# Mutating a minibinder against an Azospirillum SPASM domain protein

Our target was a 4Fe4S-binding SPASM domain-containing protein from an unclassified Azospirillum.

Target sequence: MTEIDTIRDLPEGMTRLCLDPWQYVEFQTNGAVTPCCNRPAIGTLEMQSLEDILNGEAARRLRADLLTGHPDLHCRRCHIRAPAQPNELRSSVSDLLAEVVPASRPVG

Starting binder: QEKKYGPSKIRLVRKKDGEKEEEASEKEYKSLDEMAKFLLLDLRNLASDGAHYKVYFNKPFFEQ

This is the structural model for those sequences.
């Protein structure tokens, strides 16, 4: 019996309340950099600086997909982060960024 | 508030020990590249399959 949970109950247009794409990475021994566990790398230190990886196309797409309510399969399957409206996530990201540059433009 | 990557929570995970996590440390790095070089070198010195660092930044990346 499958209970409808965060994966099955992530309605169209909703996202995950997850700040990891703005503040977390994992470094693997082969130089791969992943934005959380159990998903594809967003870059490799063998070819890119870490700054380029964090601001690269894959990283920006992950953040934008979350902010616009279009989380990819890996985020839709997440067992850790609660569902949220995109505005809730944008507010949390905005609060995170405001510590450094008040009233800064949103990420995304 | 001009701190690039100040104190962050860094955890070393070793697959050989059943994914035991060790907290590492209070180090501050002058740049993302300095941190990455240090951690990658450290991982390679461990010679452990499946080892990785989990890195939590104390602030978001500021140069976006």
């Amino acid at each position: 019996m499958t209970e409808i949970d965060t994966i099955r109950d992530l309605p169209e247009g909703m996202t995950r309340l997850c700040l990891d794409p703005w503040q977390y990475v994992e470094f693997q021994t082969n130089g791969a950099v992943t934005p959380c566990c159990n998903r594809p790398a967003i870059g490799t230190l063998e070819m890119q600086s870490l700054e380029d990886i964090l601001n690269g196309e894959a990283a920006r797409r992950l953040r934008a997909d979350l902010l616009t309510g279009h989380p990819d399969l890996h985020c839709r399957r997440c067992h850790i982060r609660a569902p949220a409206q995109p505005n809730e996530l944008r507010s949390s990201v905005s609060d995170l960024l405001a510590e450094v540059v008040p009233a800064s433009r949103p990420v995304g | 508030q001009e701190k690039k990557y100040g104190p962050s929570k860094i955890r070393l995970v070793r697959k050989k020990d059943g994914e035991k996590e060790e907290e590492a440390s209070e180090k501050e790095y002058k740049s993302l590249d300095e941190m990455a070089k240090f951690l990658l070198l450290d991982l390679r010195n461990l010679a452990s399959d499946g080892a990785h660092y989990k890195v939590y930044f104390n602030k978001p990346f500021f140069e976006q």

Every structure and binding outcome here was computed, and none was measured.

## Trial 1: A36T/L43V/Y53D/V55T

We began with A36T/L43V/Y53D/V55T, binder against the target: a large predicted regression from the starting design. The binder's helix residues A36 and L43 had both packed against target F27, while its Y53 and V55 paired backbones with target F27 and V25. The variant could not be placed reliably. Disturbing helix and strand together may have been too much.

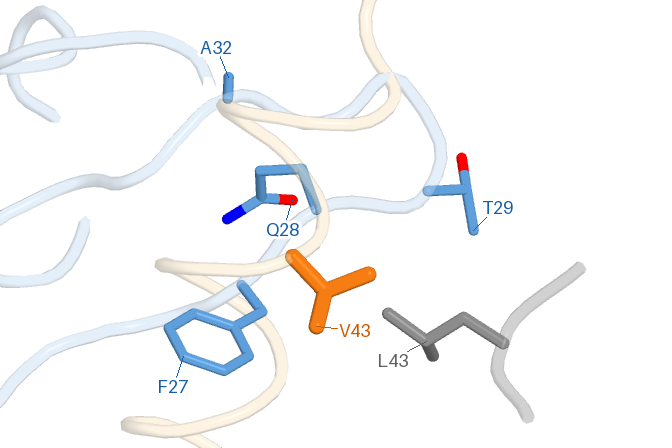
L43V near target F27, Q28 and T29, overlaid on the earlier pose, with the old side chain gray, the new one orange and target residues blue. The close-ups each come from a single predicted structure, whose polar contacts are dashed; some don't hold up in repeat predictions, and the text doesn't count them.

## Trial 2: F57M/Q64Y

With F57M/Q64Y introduced, the predicted verdict for binding was impairment. Binder F57 had made a backbone hydrogen bond with target Q23 and rested against Q23 and V25, whereas Q64 only grazed target N55. No dependable complex emerged. Flexible methionine may have replaced the ring poorly, though I can't separate the two mutations.

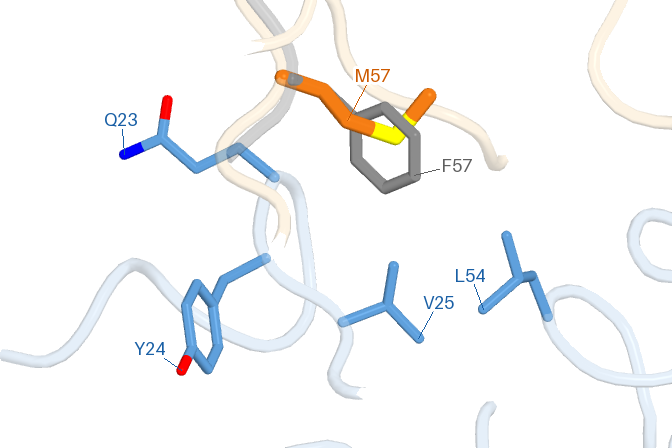
F57M beside target Q23, Y24, V25 and L54.

## Trial 3: A36K/F62L

The short version for A36K/F62L: likely worse binding, by prediction. Binder A36 had nestled among target F27, L45 and L50, and F62 had only brushed target V100. The variant's position was uncertain. A long, charged lysine would plausibly fit badly in that hydrophobic patch.

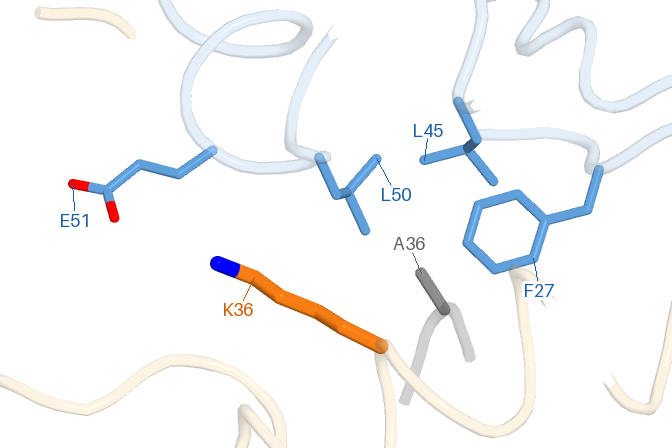
A36K overlaid on the earlier pose, near target F27, L45 and L50.

## Trial 4: F38N/G50D/V55P/E63A

Next came F38N/G50D/V55P/E63A, a predicted regression from the running best. Binder F38 and G50 had no persistent target contacts, and E63 hardly reached target N55. V55, however, had paired with the backbone of target V25. Proline lacks the amide hydrogen used in strand pairing, so it was my suspect, although the variant gave no trustworthy structure to check.

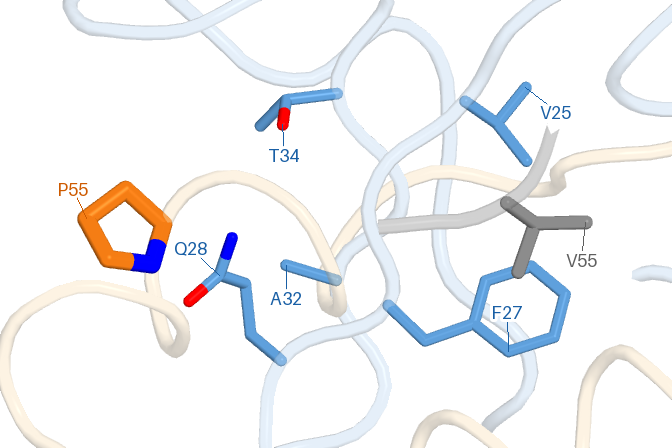
V55P overlaid on the earlier pose, near target V25, F27 and Q28.

## Trial 5: L39A/K59Y

Once L39A/K59Y went in, the computed verdict was impaired binding. Binder L39 had leaned on target F27, and K59 had lightly touched target E99 and V100. The binding mode became uncertain. Alanine may have left a gap beside F27, though the tyrosine could also have contributed.

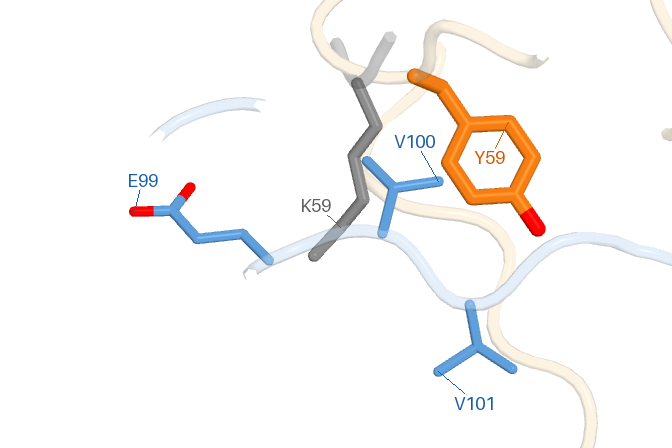
K59Y near target E99, V100 and V101.

## Trial 6: N58D/F62V

In short, N58D/F62V was predicted to bind far better. Binder N58 had lacked a stable contact, but D58 hydrogen-bonded through its backbone to target Q23. Where F62 had skimmed target V100, V62 settled against target W22, L54 and R63. Elsewhere, binder D33 and A51 gained hydrogen bonds to target E51 and T29, respectively, although D33 sat near E51's like charge and binder F57 lost its packing on target V25.

My reading was that the binder's tail had found a better seat, with compact valine suiting a largely hydrophobic site. Neither mutation was tested alone, and both were carried forward in the new running best.

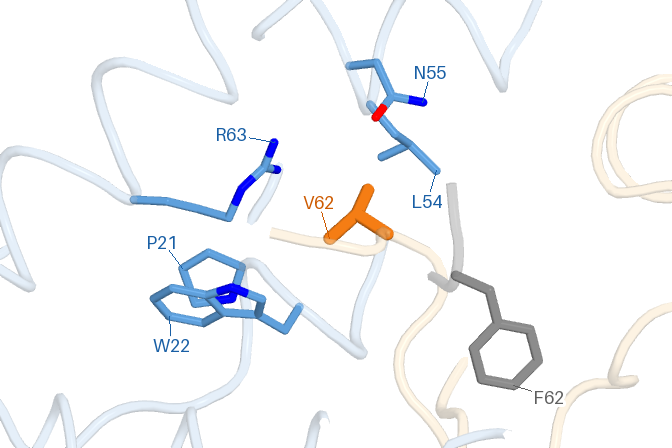
F62V near target W22, L54 and R63, with the old binder overlaid on the new pose.

## Trial 7: E2L/K37E

E2L/K37E, set against the target, gave a predicted regression from the running best. Neither position engaged the target consistently, before or after. Yet binder D33 lost its hydrogen bond to target E51, and L40 and L43 slipped off target T29 and Q28, even as binder L32 gained packing on E51. Any effect was presumably indirect.

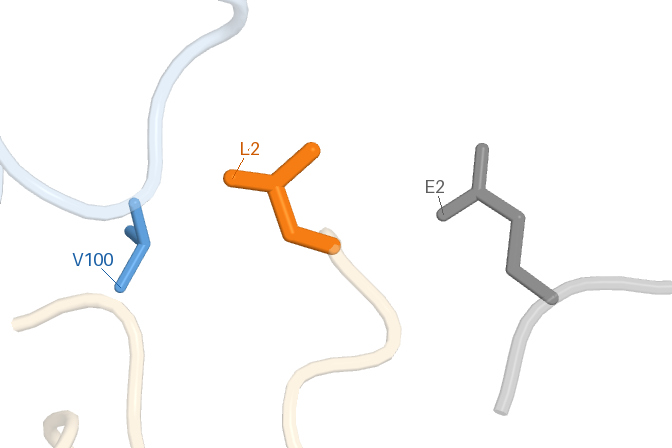
E2L and target V100, with the old binder overlaid on the new pose.

## Trial 8: S8A/E34K/H52Y/Y56F

With S8A/E34K/H52Y/Y56F in place, the predicted verdict was improvement. Binder positions 8 and 34 stayed off the interface. H52 had contacted target Q28, and the larger Y52 covered E26 as well. Y56 had lain against target Y24, whereas F56 lay against Q23, and binder F61 lost contact with target V25. Broader coverage of the target strand may have helped, but no single mutation earned the credit. All four joined the running best.

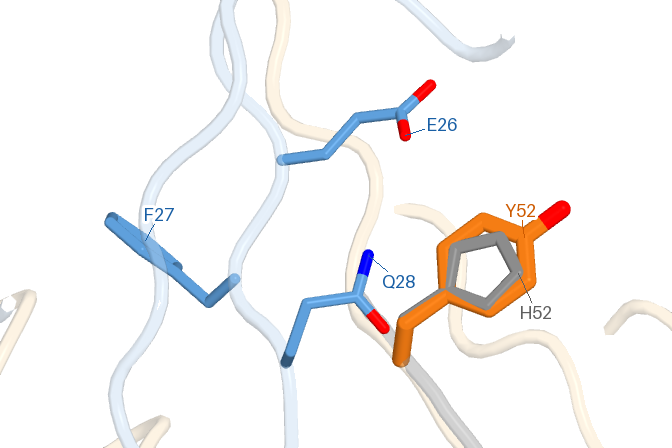
H52Y beside target E26, F27 and Q28.

## Trial 9: D33N/F61Y

The short version for D33N/F61Y: likely no change in modelled binding. Binder N33 kept aspartate's hydrogen bonds to the backbone of target L50 and E51, traded packing on S49 for E51, and removed the charge repulsion. Y61 kept phenylalanine's place against target P21, W22, Q23, Y24 and L54, adding hydrogen bonds to the backbone of D20, P21 and Y24. Those bonds may only have repaid the cost of taking a hydroxyl out of water. Neither mutation was kept.

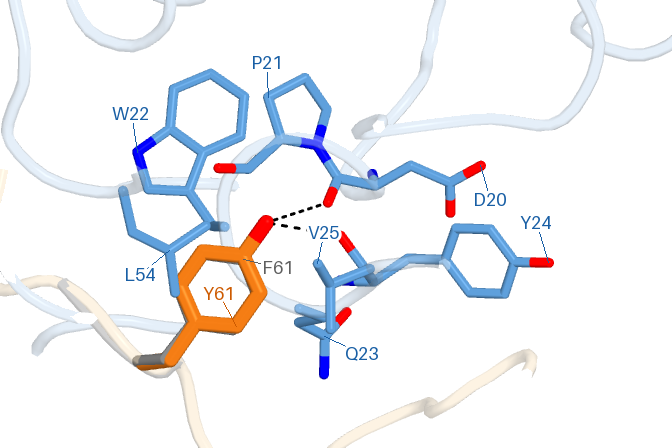
F61Y among target D20, P21, W22, Q23, Y24 and L54.

## Trial 10: Y52L/Y53Q

For Y52L/Y53Q, the prediction was essentially no change from the running best, which stayed. Binder L52 gave up tyrosine's packing on target E26 and Q28, making only glancing contacts. Q53 preserved both the backbone pairing and the packing with target F27. Binder V55 shifted its packing from target F27 to V25, and A51 lost its bond to target T29. Apparently neither tyrosine was essential.

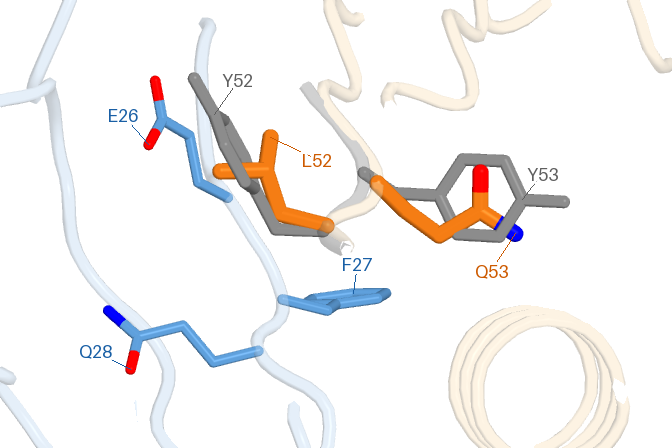
Y52L and Y53Q beside target E26, F27 and Q28.

## Trial 11: I10V/E19K/F56Y/F61Y

When I10V/E19K/F56Y/F61Y was introduced, predicted binding stayed about level. Binder positions 10 and 19 remained out of contact. Y56 added a hydrogen bond to target Q23 and packing on Y24, while Y61 again bonded to the backbone of target D20, P21 and Y24. Extra hydrogen bonds once more brought no clear gain, and the running best stood.

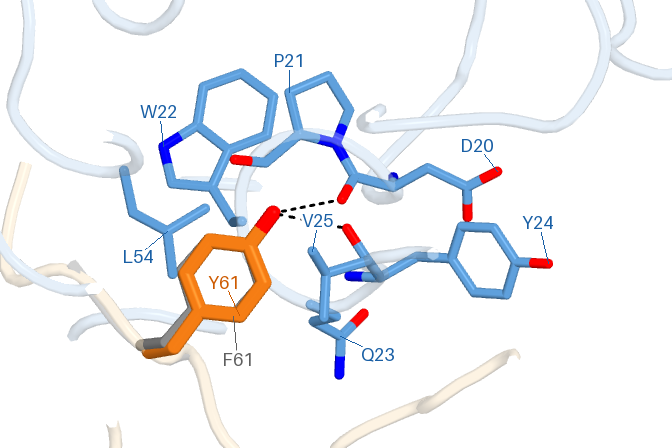
F61Y beside target D20, P21, W22 and Y24.

## Trial 12: D33I/L40H

In brief, D33I/L40H was expected to bind far worse. Binder D33 had hydrogen-bonded to the backbone of target L50 and E51, which an isoleucine side chain cannot do. L40 had fitted against target T29, G31 and L45, where polar histidine might sit poorly. Either could explain the result, and no reliable pose remained to distinguish them.

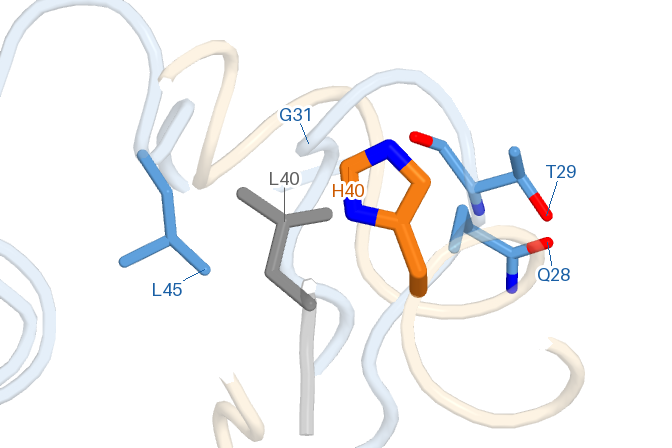
L40H overlaid on the earlier pose, near target T29, G31 and L45.

## Trial 13: L39F/K59F

Then L39F/K59F: a large predicted regression from the running best. Binder L39 had rested on target F27, with K59 only skirting target Q23 and E99. The variant found no convincing placement. Both smaller and larger residues at 39 had now fared badly, suggesting a fit tailored to leucine, but each had come with an aromatic at 59.

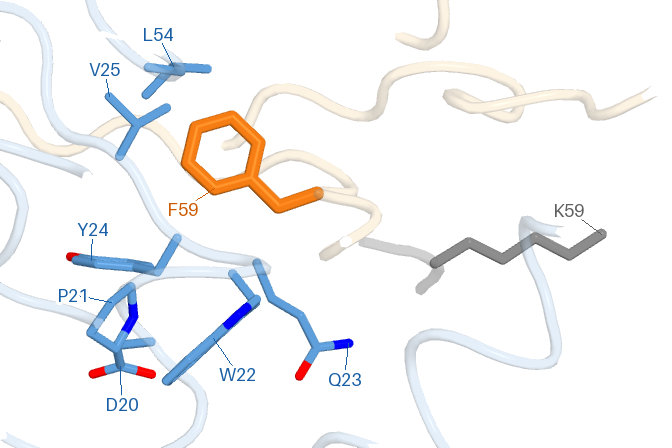
K59F overlaid on the earlier pose, near target W22, Q23 and Y24.

## Trial 14: V55H/F56W/F61Y/V62D

With V55H/F56W/F61Y/V62D, the computed verdict was severe impairment of binding. Binder V55 had paired with target V25 and touched F27, F56 had contacted target Q23, and V62 had lain against target W22, L54 and R63. The new arrangement was unresolved. F61Y had been tolerated twice, so I suspected crowding along the strand, or the charge at 62 meeting hydrophobic neighbours.

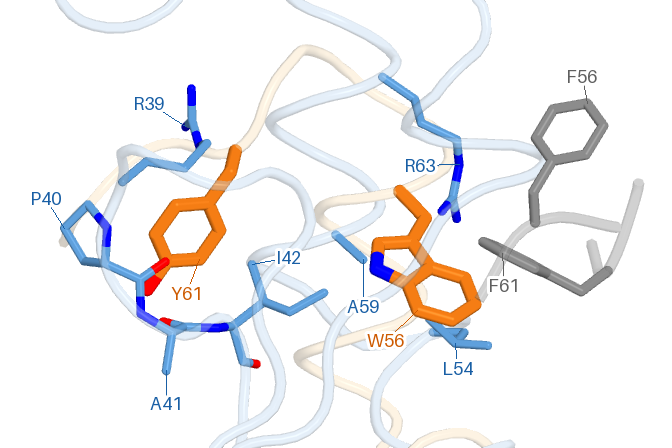
F56W and F61Y overlaid on the earlier pose, with target R39, P40, L54 and R63.

## Trial 15: F57L/P60F

The short version for F57L/P60F: likely much worse binding, as modelled. Binder L57 retained backbone pairing with target Q23 but lost a further hydrogen bond to it, as did D58. P60 had touched target W22, L96, L97 and V100, whereas F60 reached only W22 and Q23. Binder K54 also left target E26. Proline's compact, rigid ring may have been holding the loop in place.

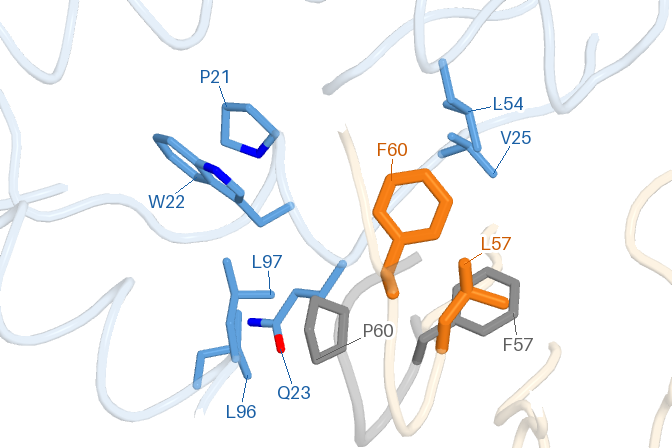
F57L and P60F near target W22, Q23, L96 and L97.

## Trial 16: Y52K/P60K

Y52K/P60K came out as a predicted regression from the running best. Binder K52 exchanged tyrosine's packing for a salt bridge with target E26, and F61 regained target V25. K60, though, kept only target L97 from proline's contacts. As with phenylalanine there, lost hydrophobic packing seemed a plausible cost.

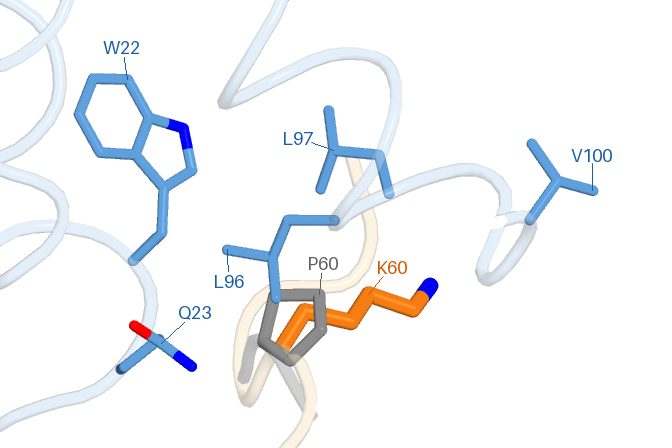
P60K near target W22, L96, L97 and V100.

## Trial 17: D33N/G50K

With D33N/G50K introduced, the predicted verdict for binding was improvement. Binder N33 again preserved the hydrogen bonds to target L50 and E51 without the repulsion, while position 50 had no lasting contact as glycine or lysine. Binder R44 gained a bond to the backbone of target N30, and L32 moved from target L50 to E51.

Reducing the binder's negative charge may have suited this acidic region. But D33N had brought no gain alongside F61Y, so I couldn't credit it alone. Both mutations entered the running best.

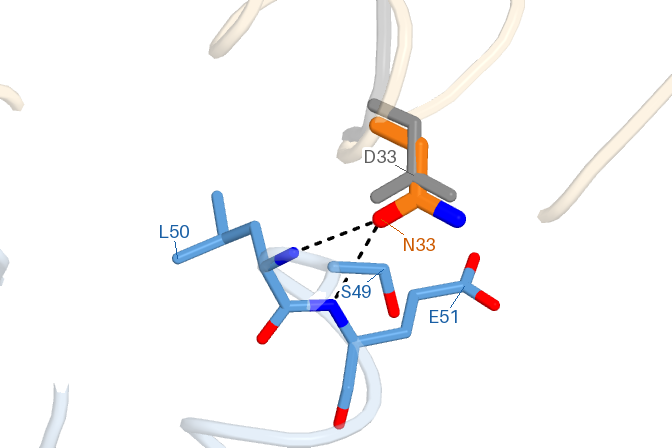
D33N beside target S49, L50 and E51.

## Trial 18: E2L/Y29F

Put briefly, E2L/Y29F was predicted to bind worse. Neither binder position held a target contact in either form. Binder N33 lost packing on target E51 and R44 lost its bond to target N30, while L32 and F56 picked up target L50 and Y24. Both trials containing E2L had regressed, but the contacts didn't explain why.

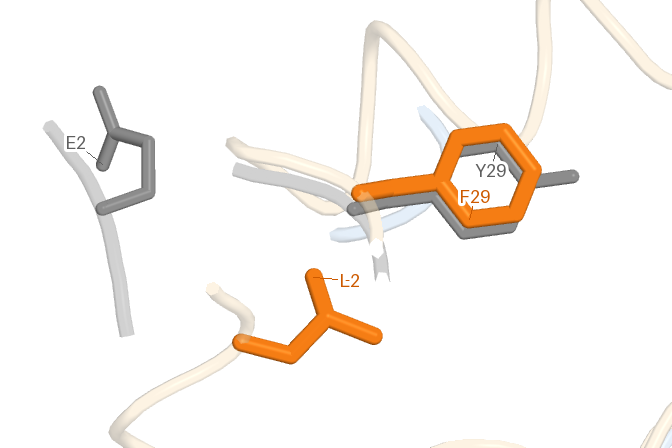
E2L and Y29F, with the old binder overlaid on the new pose and no target residue close enough to draw.

## What this target wants from a binder

The overall best came from trial 17 and carried S8A/D33N/E34K/G50K/H52Y/Y56F/N58D/F62V. It was predicted to bind far better than the start, with a confidently modelled interface.

Final binder: QEKKYGPAKIRLVRKKDGEKEEEASEKEYKSLNKMAKFLLLDLRNLASDKAYYKVFFDKPFVEQ

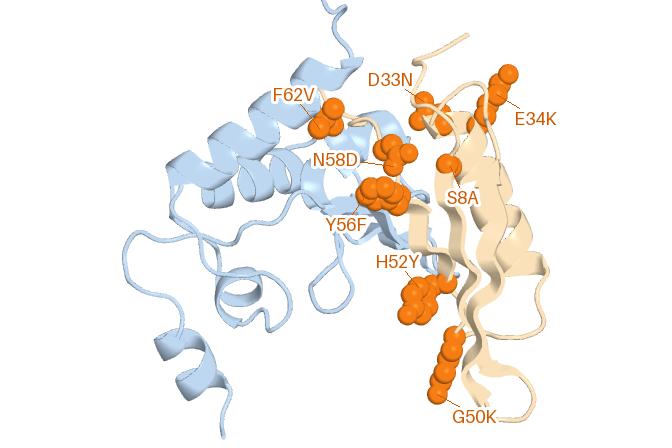
The final complex, with the target pale blue, the binder pale orange and side chains that differ from the start as orange spheres.

Remember that mutations always came in groups, so advice on single positions is inference. The predictions favored a helix with small A36 and aliphatic M35, L39, L40 and L43 covering the surface around target F27, T29 and L45. Flanking these, they favored neutral, hydrogen-bonding N33 near target E51, and retained R44's salt bridge to target E46.

They also favored backbone pairing from binder positions 53, 55 and 57 to target F27, V25 and Q23, keeping valine at 55 and phenylalanine at 57. Positions 52, 53 and 56 allowed some variety. In the tail, they favored D58, proline at 60 against target L96, L97 and V100, an aromatic at 61 beside target W22, and compact, hydrophobic V62 against target W22 and L54.

What the predictions disfavored was charge or polarity at the hydrophobic sites, proline in the paired strand, aromatics at 59 and replacing P60. An added hydrogen bond or salt bridge was no guarantee of better predicted binding.